Target, 2-phospho-L-lactate guanylyltransferase from Acidimicrobiia: MQETPSAPGHAPSTTAVVVPLRSLRSGKLRLQSRLDEAARAALIADMANTVISAAHELPVFVVHDDEDVAPWAVERGAVPLRGTHPGLNRAVSEGVAHAGASGHTKAIVAHADLPHAQDLRPVADFDGITLVPDRLRDGTNVLCVPTDIAFPFSYGPGSFAVHLDLANETGCPVRVLEDPALAWDVDHPDDLITGQETRA

Starting binder: QKYKGMSAKEFKKVVKQRMKDNPDMFFDQIREELVKELHEDLGPEGKKSTRVYRKMIARIGLAIAQGGSVDDTLSEEDLAKYDKRLQ

The two are predicted to dock like this:
Amino acid sequence: MQETPSAPGHAPSTTAVVVPLRSLRSGKLRLQSRLDEAARAALIADMANTVISAAHELPVFVVHDDEDVAPWAVERGAVPLRGTHPGLNRAVSEGVAHAGASGHTKAIVAHADLPHAQDLRPVADFDGITLVPDRLRDGTNVLCVPTDIAFPFSYGPGSFAVHLDLANETGCPVRVLEDPALAWDVDHPDDLITGQETRA
Amino acid sequence: QKYKGMSAKEFKKVVKQRMKDNPDMFFDQIREELVKELHEDLGPEGKKSTRVYRKMIARIGLAIAQGGSVDDTLSEEDLAKYDKRLQ
Repeated sequence: MQETPSAPGHAPSTTAVVVPLRSLRSGKLRLQSRLDEAARAALIADMANTVISAAHELPVFVVHDDEDVAPWAVERGAVPLRGTHPGLNRAVSEGVAHAGASGHTKAIVAHADLPHAQDLRPVADFDGITLVPDRLRDGTNVLCVPTDIAFPFSYGPGSFAVHLDLANETGCPVRVLEDPALAWDVDHPDDLITGQETRA
Repeated sequence: QKYKGMSAKEFKKVVKQRMKDNPDMFFDQIREELVKELHEDLGPEGKKSTRVYRKMIARIGLAIAQGGSVDDTLSEEDLAKYDKRLQ
């Protein structure tokens, strides 16, 4: 019996980052009162690039459903994964499963709309599940899980409480990480209070 | 209020029936509809119950993603535990 050798350039990292990014051009419609379509698309791409960059040396899987995302992600050193059907929870689950199949034992799931993200690596520094809530402790901006537990993701309004309950039910140790930079996500015009309002 | 006072076993049946009635929808689409319905129906005062129902939906979604069905998750023990939290 012979083990298949690892391919060059696939040296396994313990941790991978999963970024769901449905599209570069659509989304963030609540910003249309302040940003036109081109400005919204530029902002979406800028925030997603910030989040990818915050992975540093960690491999990044970008799960998407728009063919334009794939070459954009490749240019930024990420691996594009086409989602099999619509849905954020399915996209995240597929990305985490792919990370596990690639030999990673932890997955950091990070939203693409975190403009202040600088470093995702500390999110994996806990031997268990780490949750990073948004500013209101309502949503879940970053979630790190072991890839072998098949975590039942439940994103959407109020996801922090649901995810915390589900995490505790896994039997893994659970940490809530309060990180002001990672807690800042952009969905409403008021979320643009720093630097970005110079365009208006 | 459609969901107020609904037991965990009753809610599991609601999810099964919604899937049966919508065979052409992916489960994630059904999930989005159910979550919206829960929040609209139960409102802020039903937040605890909504959380329980959402956990049930998430576990069903996982079972389906793994090639199973609604019946492959949410044991009688799970349902009893959720019913205590729904009181």

The site on the target comprises His85, Asn89 and Arg90, a loop from Ala150 to Gly158, and the following helix through Glu169. The binder meets it with a loop, helices 2 and 3, and the end of helix 4. Structures and binding effects here are computed estimates, presumably reasonable but never measured. Each variant is built on, and compared with, the best design so far.

## Variant 1

What does p.Phe26His do in the binder's loop?

Prediction: It ranks worse and is set aside. Phe26 rests against target His85 and Pro86. Histidine is smaller and more polar, but the variant cannot be placed reliably, so the cause is unclear.

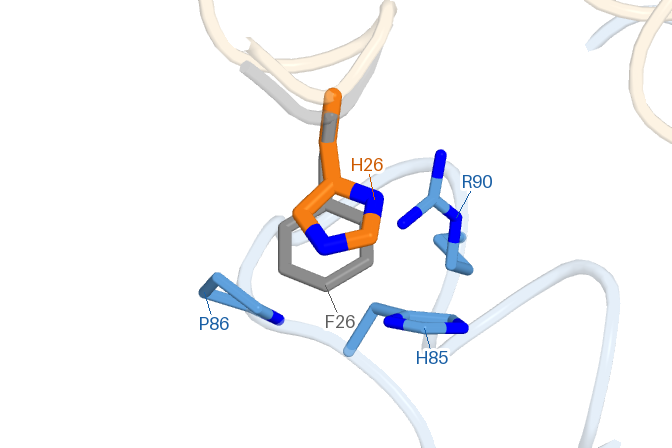
The p.Phe26His swap near target His85, Pro86 and Arg90, with the old side chain gray, the new one orange and target residues blue. Throughout, dashed lines are the polar contacts of just the one model drawn; a bond that most other predictions lack is treated as absent in the text.

## Variant 2

How does p.Arg54Asp+p.Leu62Ser, in helix 3, fare?

Prediction: Predicted affinity decreases sharply, and the placement becomes uncertain. Arg54 hydrogen-bonds to the target backbone at Ser154 and Pro157, while Leu62 covers target Ala150 and Pro152. Aspartate lacks arginine's reach and donor groups, and serine offers little nonpolar surface. Either could be responsible.

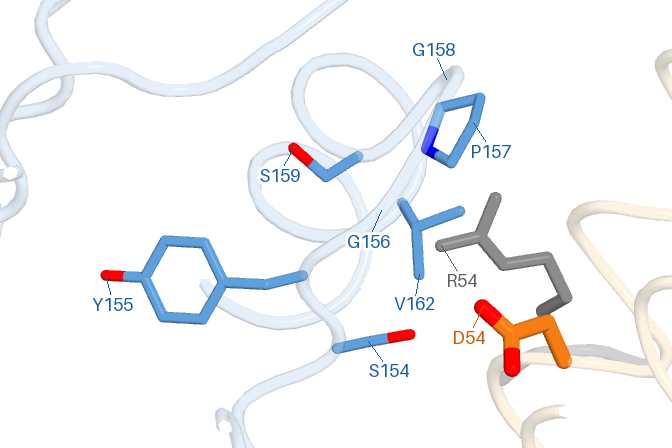
The p.Arg54Asp swap, laid onto the earlier pose, near target Ser154, Pro157 and Val162.

## Variant 3

What follows from p.Arg31Ser+p.Leu62Asp, in helices 2 and 3?

Prediction: This is a far poorer predicted binder, with no dependable arrangement. Arg31 lies against target Asn89 and hydrogen-bonds to the backbone of target Phe153, probably beyond serine's reach. Asp62 would also bring charge to a nonpolar patch.

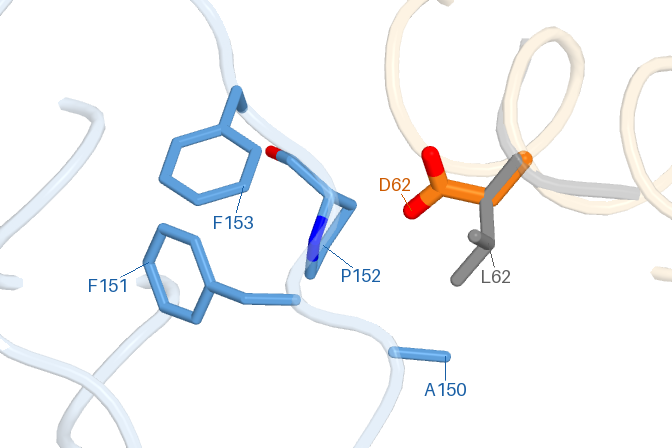
The p.Leu62Asp swap, laid onto the earlier pose, near target Ala150 and Pro152.

## Variant 4

How does the loop respond to p.Phe26Leu?

Prediction: The swap is predicted to weaken binding. Leu26 still touches target His85 and Pro86, but binder Asp28 loses contact with target Gly87. Replacing a flat ring with a branched chain may shift the neighbouring residues.

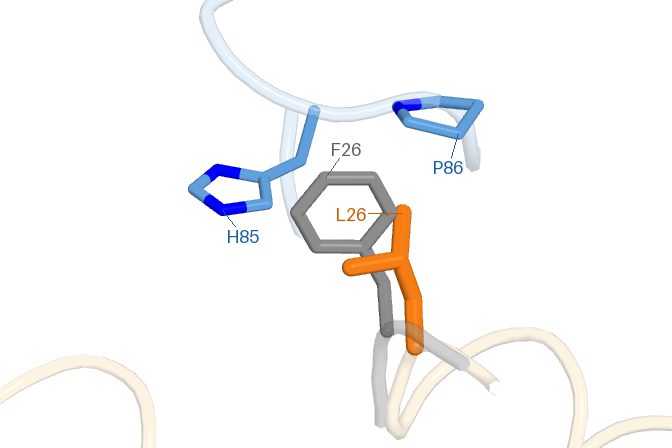
The p.Phe26Leu swap beside target His85 and Pro86.

## Variant 5

What is the effect of p.Lys55Phe+p.Tyr82Lys, in helices 3 and 4?

Prediction: The pair ranks worse, and its position on the target is doubtful. Lys55 lies along target Leu166 and forms salt bridges with target Asp165 and Glu169, which phenylalanine cannot do. Tyr82 only grazes that glutamate, though its replacement may also contribute.

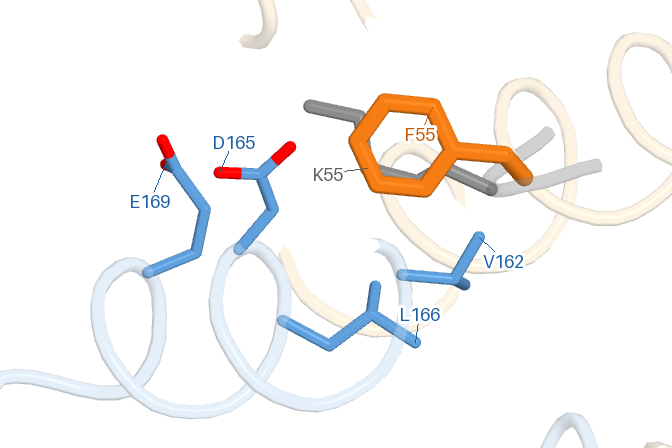
The p.Lys55Phe swap near target Asp165, Leu166 and Glu169.

## Variant 6

What does p.Asp28Lys do in helix 2?

Prediction: It is predicted to impair binding severely, leaving no trustworthy complex. Asp28 sits against target Gly87 and accepts a hydrogen bond from the backbone of target Arg90. Lysine cannot accept that bond, and its positive charge may be repelled by the arginine.

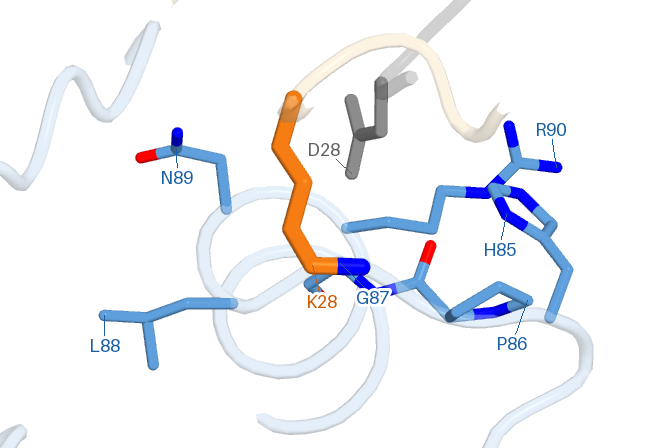
The p.Asp28Lys swap, laid onto the earlier pose, near target Gly87 and Arg90.

## Variant 7

Where does p.Arg31Ile+p.Gln66Ile, in helices 2 and 3, stand?

Prediction: It ranks far worse and does not settle reliably on the target. Isoleucine cannot supply Arg31's hydrogen bond to target Phe153. Gln66 only brushes target Ala150, making the arginine the likelier loss, although the swaps are not separated.

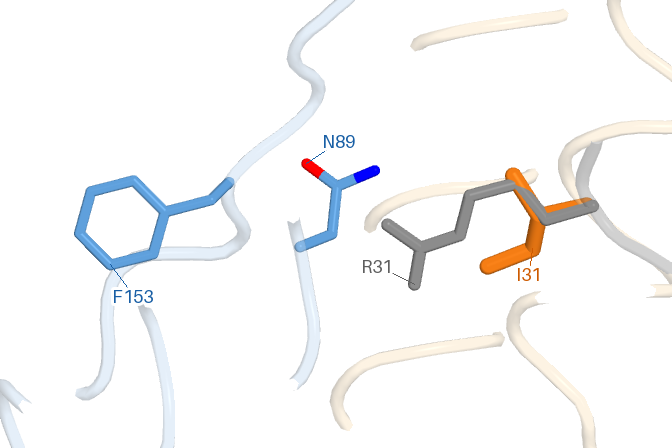
The p.Arg31Ile swap, laid onto the earlier pose, near target Asn89 and Phe153.

## Variant 8

What comes of p.Asp28Gln+p.Arg54Thr, in helices 2 and 3?

Prediction: Predicted affinity decreases greatly, and the binding geometry is unresolved. Glutamine removes the negative charge near target Arg90, and threonine is probably too short to reach the target backbone as Arg54 does.

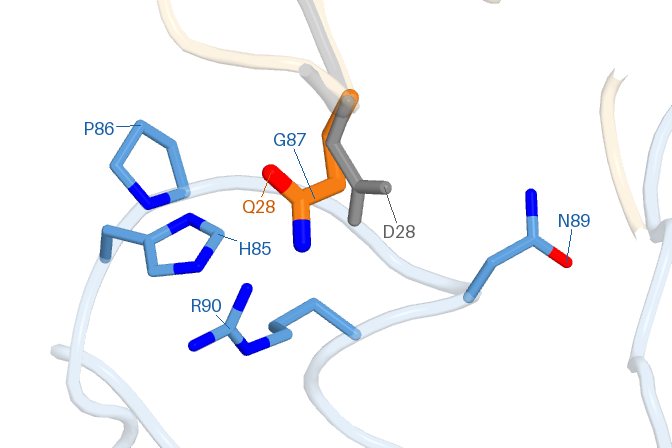
The p.Asp28Gln swap, laid onto the earlier pose, near target Gly87, Asn89 and Arg90.

## Variant 9

How does helix 3 take p.Arg54Lys+p.Ala58Lys?

Prediction: The result is a much poorer predicted binder of uncertain placement. Lysine keeps Arg54's charge but lacks its broad guanidinium group for bridging backbone oxygens. Ala58 sits against target Pro152, where a long side chain may not fit.

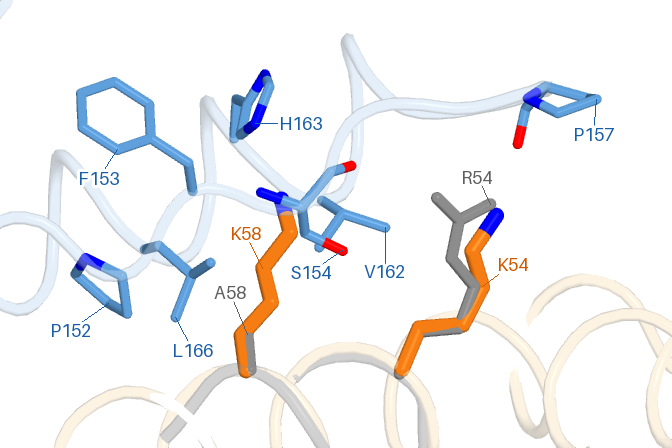
The p.Arg54Lys+p.Ala58Lys swaps, laid onto the earlier pose, near target Pro152, Ser154 and Pro157.

## Variant 10

What does p.Phe26His+p.Leu62Val do in the loop and helix 3?

Prediction: It is predicted to strengthen binding greatly, and both swaps are carried forward. His26 hydrogen-bonds to target His85 but gives up target Pro86. Val62 keeps leucine's contacts with target Ala150 and Pro152. Elsewhere, binder Tyr82 gains a hydrogen bond to target Glu169, and binder Asp28 leaves target Gly87.

Since His26 alone ranks worse, its effect depends on context. The shorter valine may let the binder sit differently, but it is not tested alone.

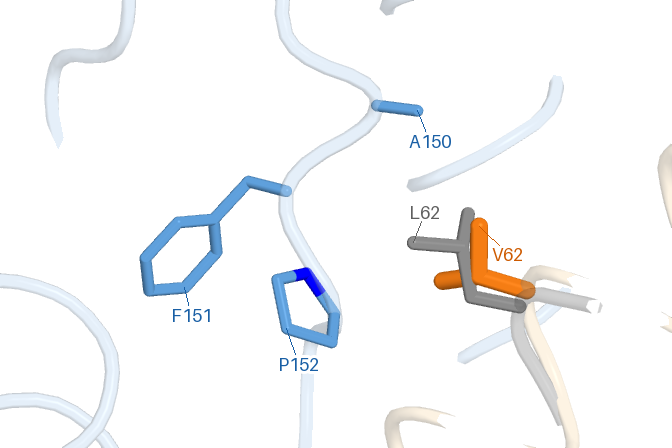
The p.Leu62Val swap beside target Ala150, Phe151 and Pro152.

## Variant 11

What is the effect of p.Gln29Asp in helix 2?

Prediction: It is predicted to improve binding and joins the best design so far. Gln29 has no lasting target contact, whereas Asp29 touches and hydrogen-bonds to target His85. A carboxylate is a good acceptor for histidine, which may explain the gain even though binder His26 loses its own bond to that residue and binder Arg85 loses its salt bridge to target Glu169.

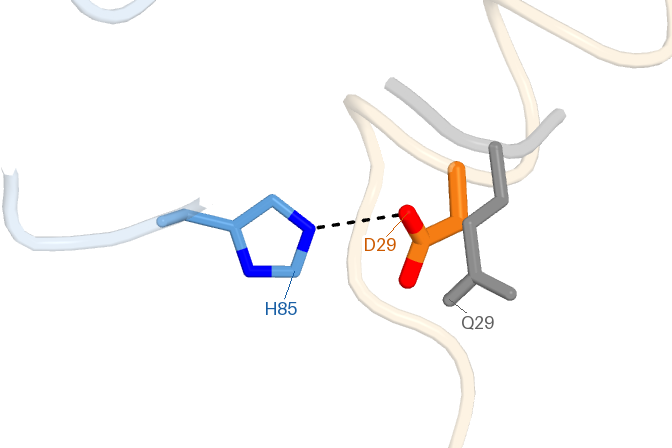
The p.Gln29Asp swap beside target His85.

## Variant 12

How does p.Arg31Pro+p.Lys55Leu, in helices 2 and 3, compare?

Prediction: Predicted affinity decreases. Pro31 no longer engages target Asn89 or Phe153. Leu55 touches target Val162, Asp165 and Leu166 but forfeits lysine's salt bridges. Binder Arg51 and Arg59 also lose contact with target Val162 and Pro152, respectively. The nonpolar contact apparently does not repay these combined losses.

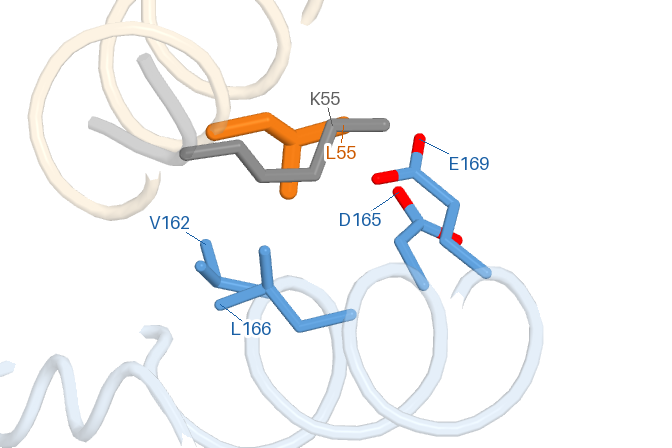
The p.Lys55Leu swap near target Val162, Asp165, Leu166 and Glu169.

## Variant 13

What follows from p.Arg54Met+p.Lys55Arg in helix 3?

Prediction: This is a poorer predicted binder. Met54 still rests on target Val162 but loses the hydrogen bonds to target Ser154, Tyr155 and Pro157. Arg55 preserves lysine's contacts and salt bridges, which points to position 54 without proving it. Binder Asp28 also stops resting against target Arg90.

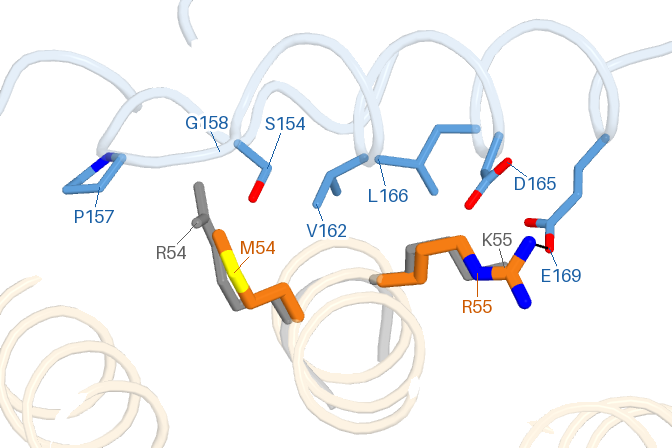
The p.Arg54Met+p.Lys55Arg swaps near target Ser154, Pro157, Asp165 and Glu169.

## Variant 14

What does p.Asp28Glu do in helix 2?

Prediction: It ranks about the same, so aspartate stays. In the best design so far, Asp28 forms a salt bridge with target Arg90. Glu28 keeps the contact without the bridge, suggesting that a nearby negative charge matters more than exact pairing.

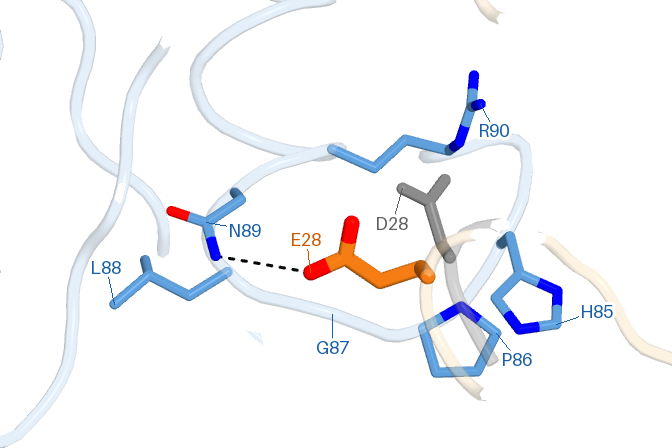
The p.Asp28Glu swap near target Asn89 and Arg90.

## Variant 15

How does p.Val62Leu+p.Arg85Glu, in helices 3 and 4, fare?

Prediction: Predicted affinity is essentially unchanged, and neither swap is kept. Val62 now touches only target Pro152, and leucine adds target Ala150. Binder Glu85 replaces arginine's salt bridge to target Asp165 with a like charge near both that residue and Glu169. The effects may cancel, or both may be small.

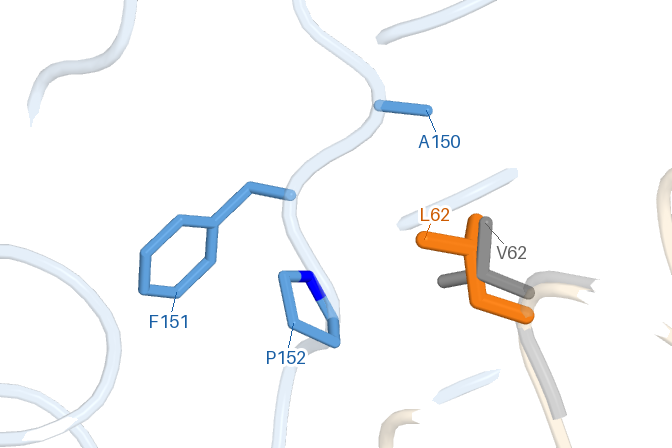
The p.Val62Leu swap beside target Ala150 and Pro152.

## Variant 16

What comes of p.Ala58Phe+p.Tyr82His, in helices 3 and 4?

Prediction: The pair is predicted to weaken binding greatly, and no reliable complex emerges. Phenylalanine may crowd target Pro152 where alanine fits, while the shorter histidine may miss Tyr82's hydrogen bond to target Glu169.

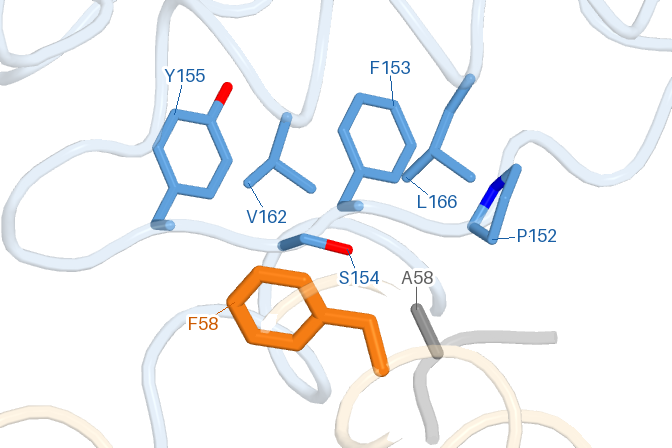
The p.Ala58Phe swap near target Pro152, Phe153 and Leu166.

## Variant 17

What is the effect of p.Val62Tyr in helix 3?

Prediction: It ranks far worse, with its placement in doubt. Valine rests on target Pro152, and leucine also fits there. Tyrosine's large, rigid ring is probably too bulky for the space.

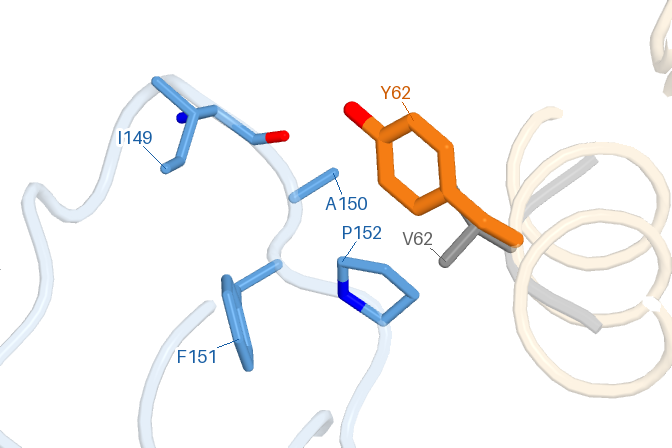
The p.Val62Tyr swap, laid onto the earlier pose, near target Ala150 and Pro152.

## What the predictions favor

The best design overall is variant 11, which carries p.Phe26His+p.Gln29Asp+p.Leu62Val. It ranks far better than the start, and its modelled interface is confident.

Final binder: QKYKGMSAKEFKKVVKQRMKDNPDMHFDDIREELVKELHEDLGPEGKKSTRVYRKMIARIGVAIAQGGSVDDTLSEEDLAKYDKRLQ

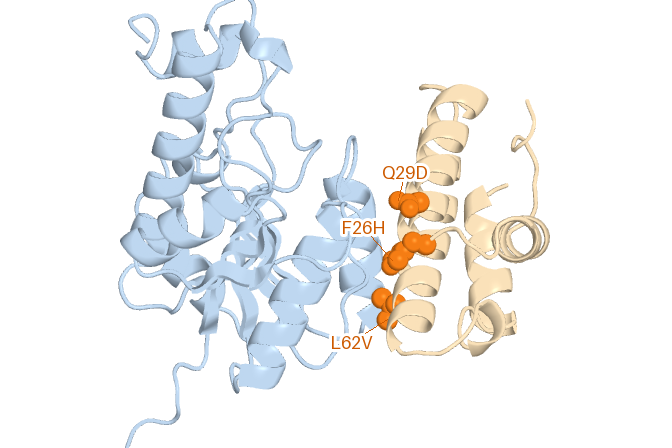
The whole final complex, with the target pale blue, the binder pale orange and side chains that differ from the start as orange spheres.

Around target His85 and Arg90, the predictions favor acidic binder residues: aspartate at 29, and aspartate or glutamate at 28, where lysine should be avoided. Histidine at 26 belongs to the best combination but does not help the starting design by itself.

Along the target loop, they favor arginines at binder positions 31 and 54, which reach in and donate hydrogen bonds to the backbone. Every variant replacing either ranks lower, though always with a second swap present. Opposite target Pro152, they favor alanine at 58 and valine or leucine at 62. Tyrosine at 62 should be avoided, and paired swaps also argue against bulk at 58 and polar residues at 62.

At the target helix, the predictions favor a long, positive side chain at binder position 55, able to lie along Leu166 and pair with Asp165 and Glu169. Binder Arg59 and Tyr82 also engage that glutamate, binder Arg51 covers target Ala161 and Val162, and binder Arg85 appears less critical. Trading the interface's salt bridges and backbone hydrogen bonds for nonpolar contact alone is not favored.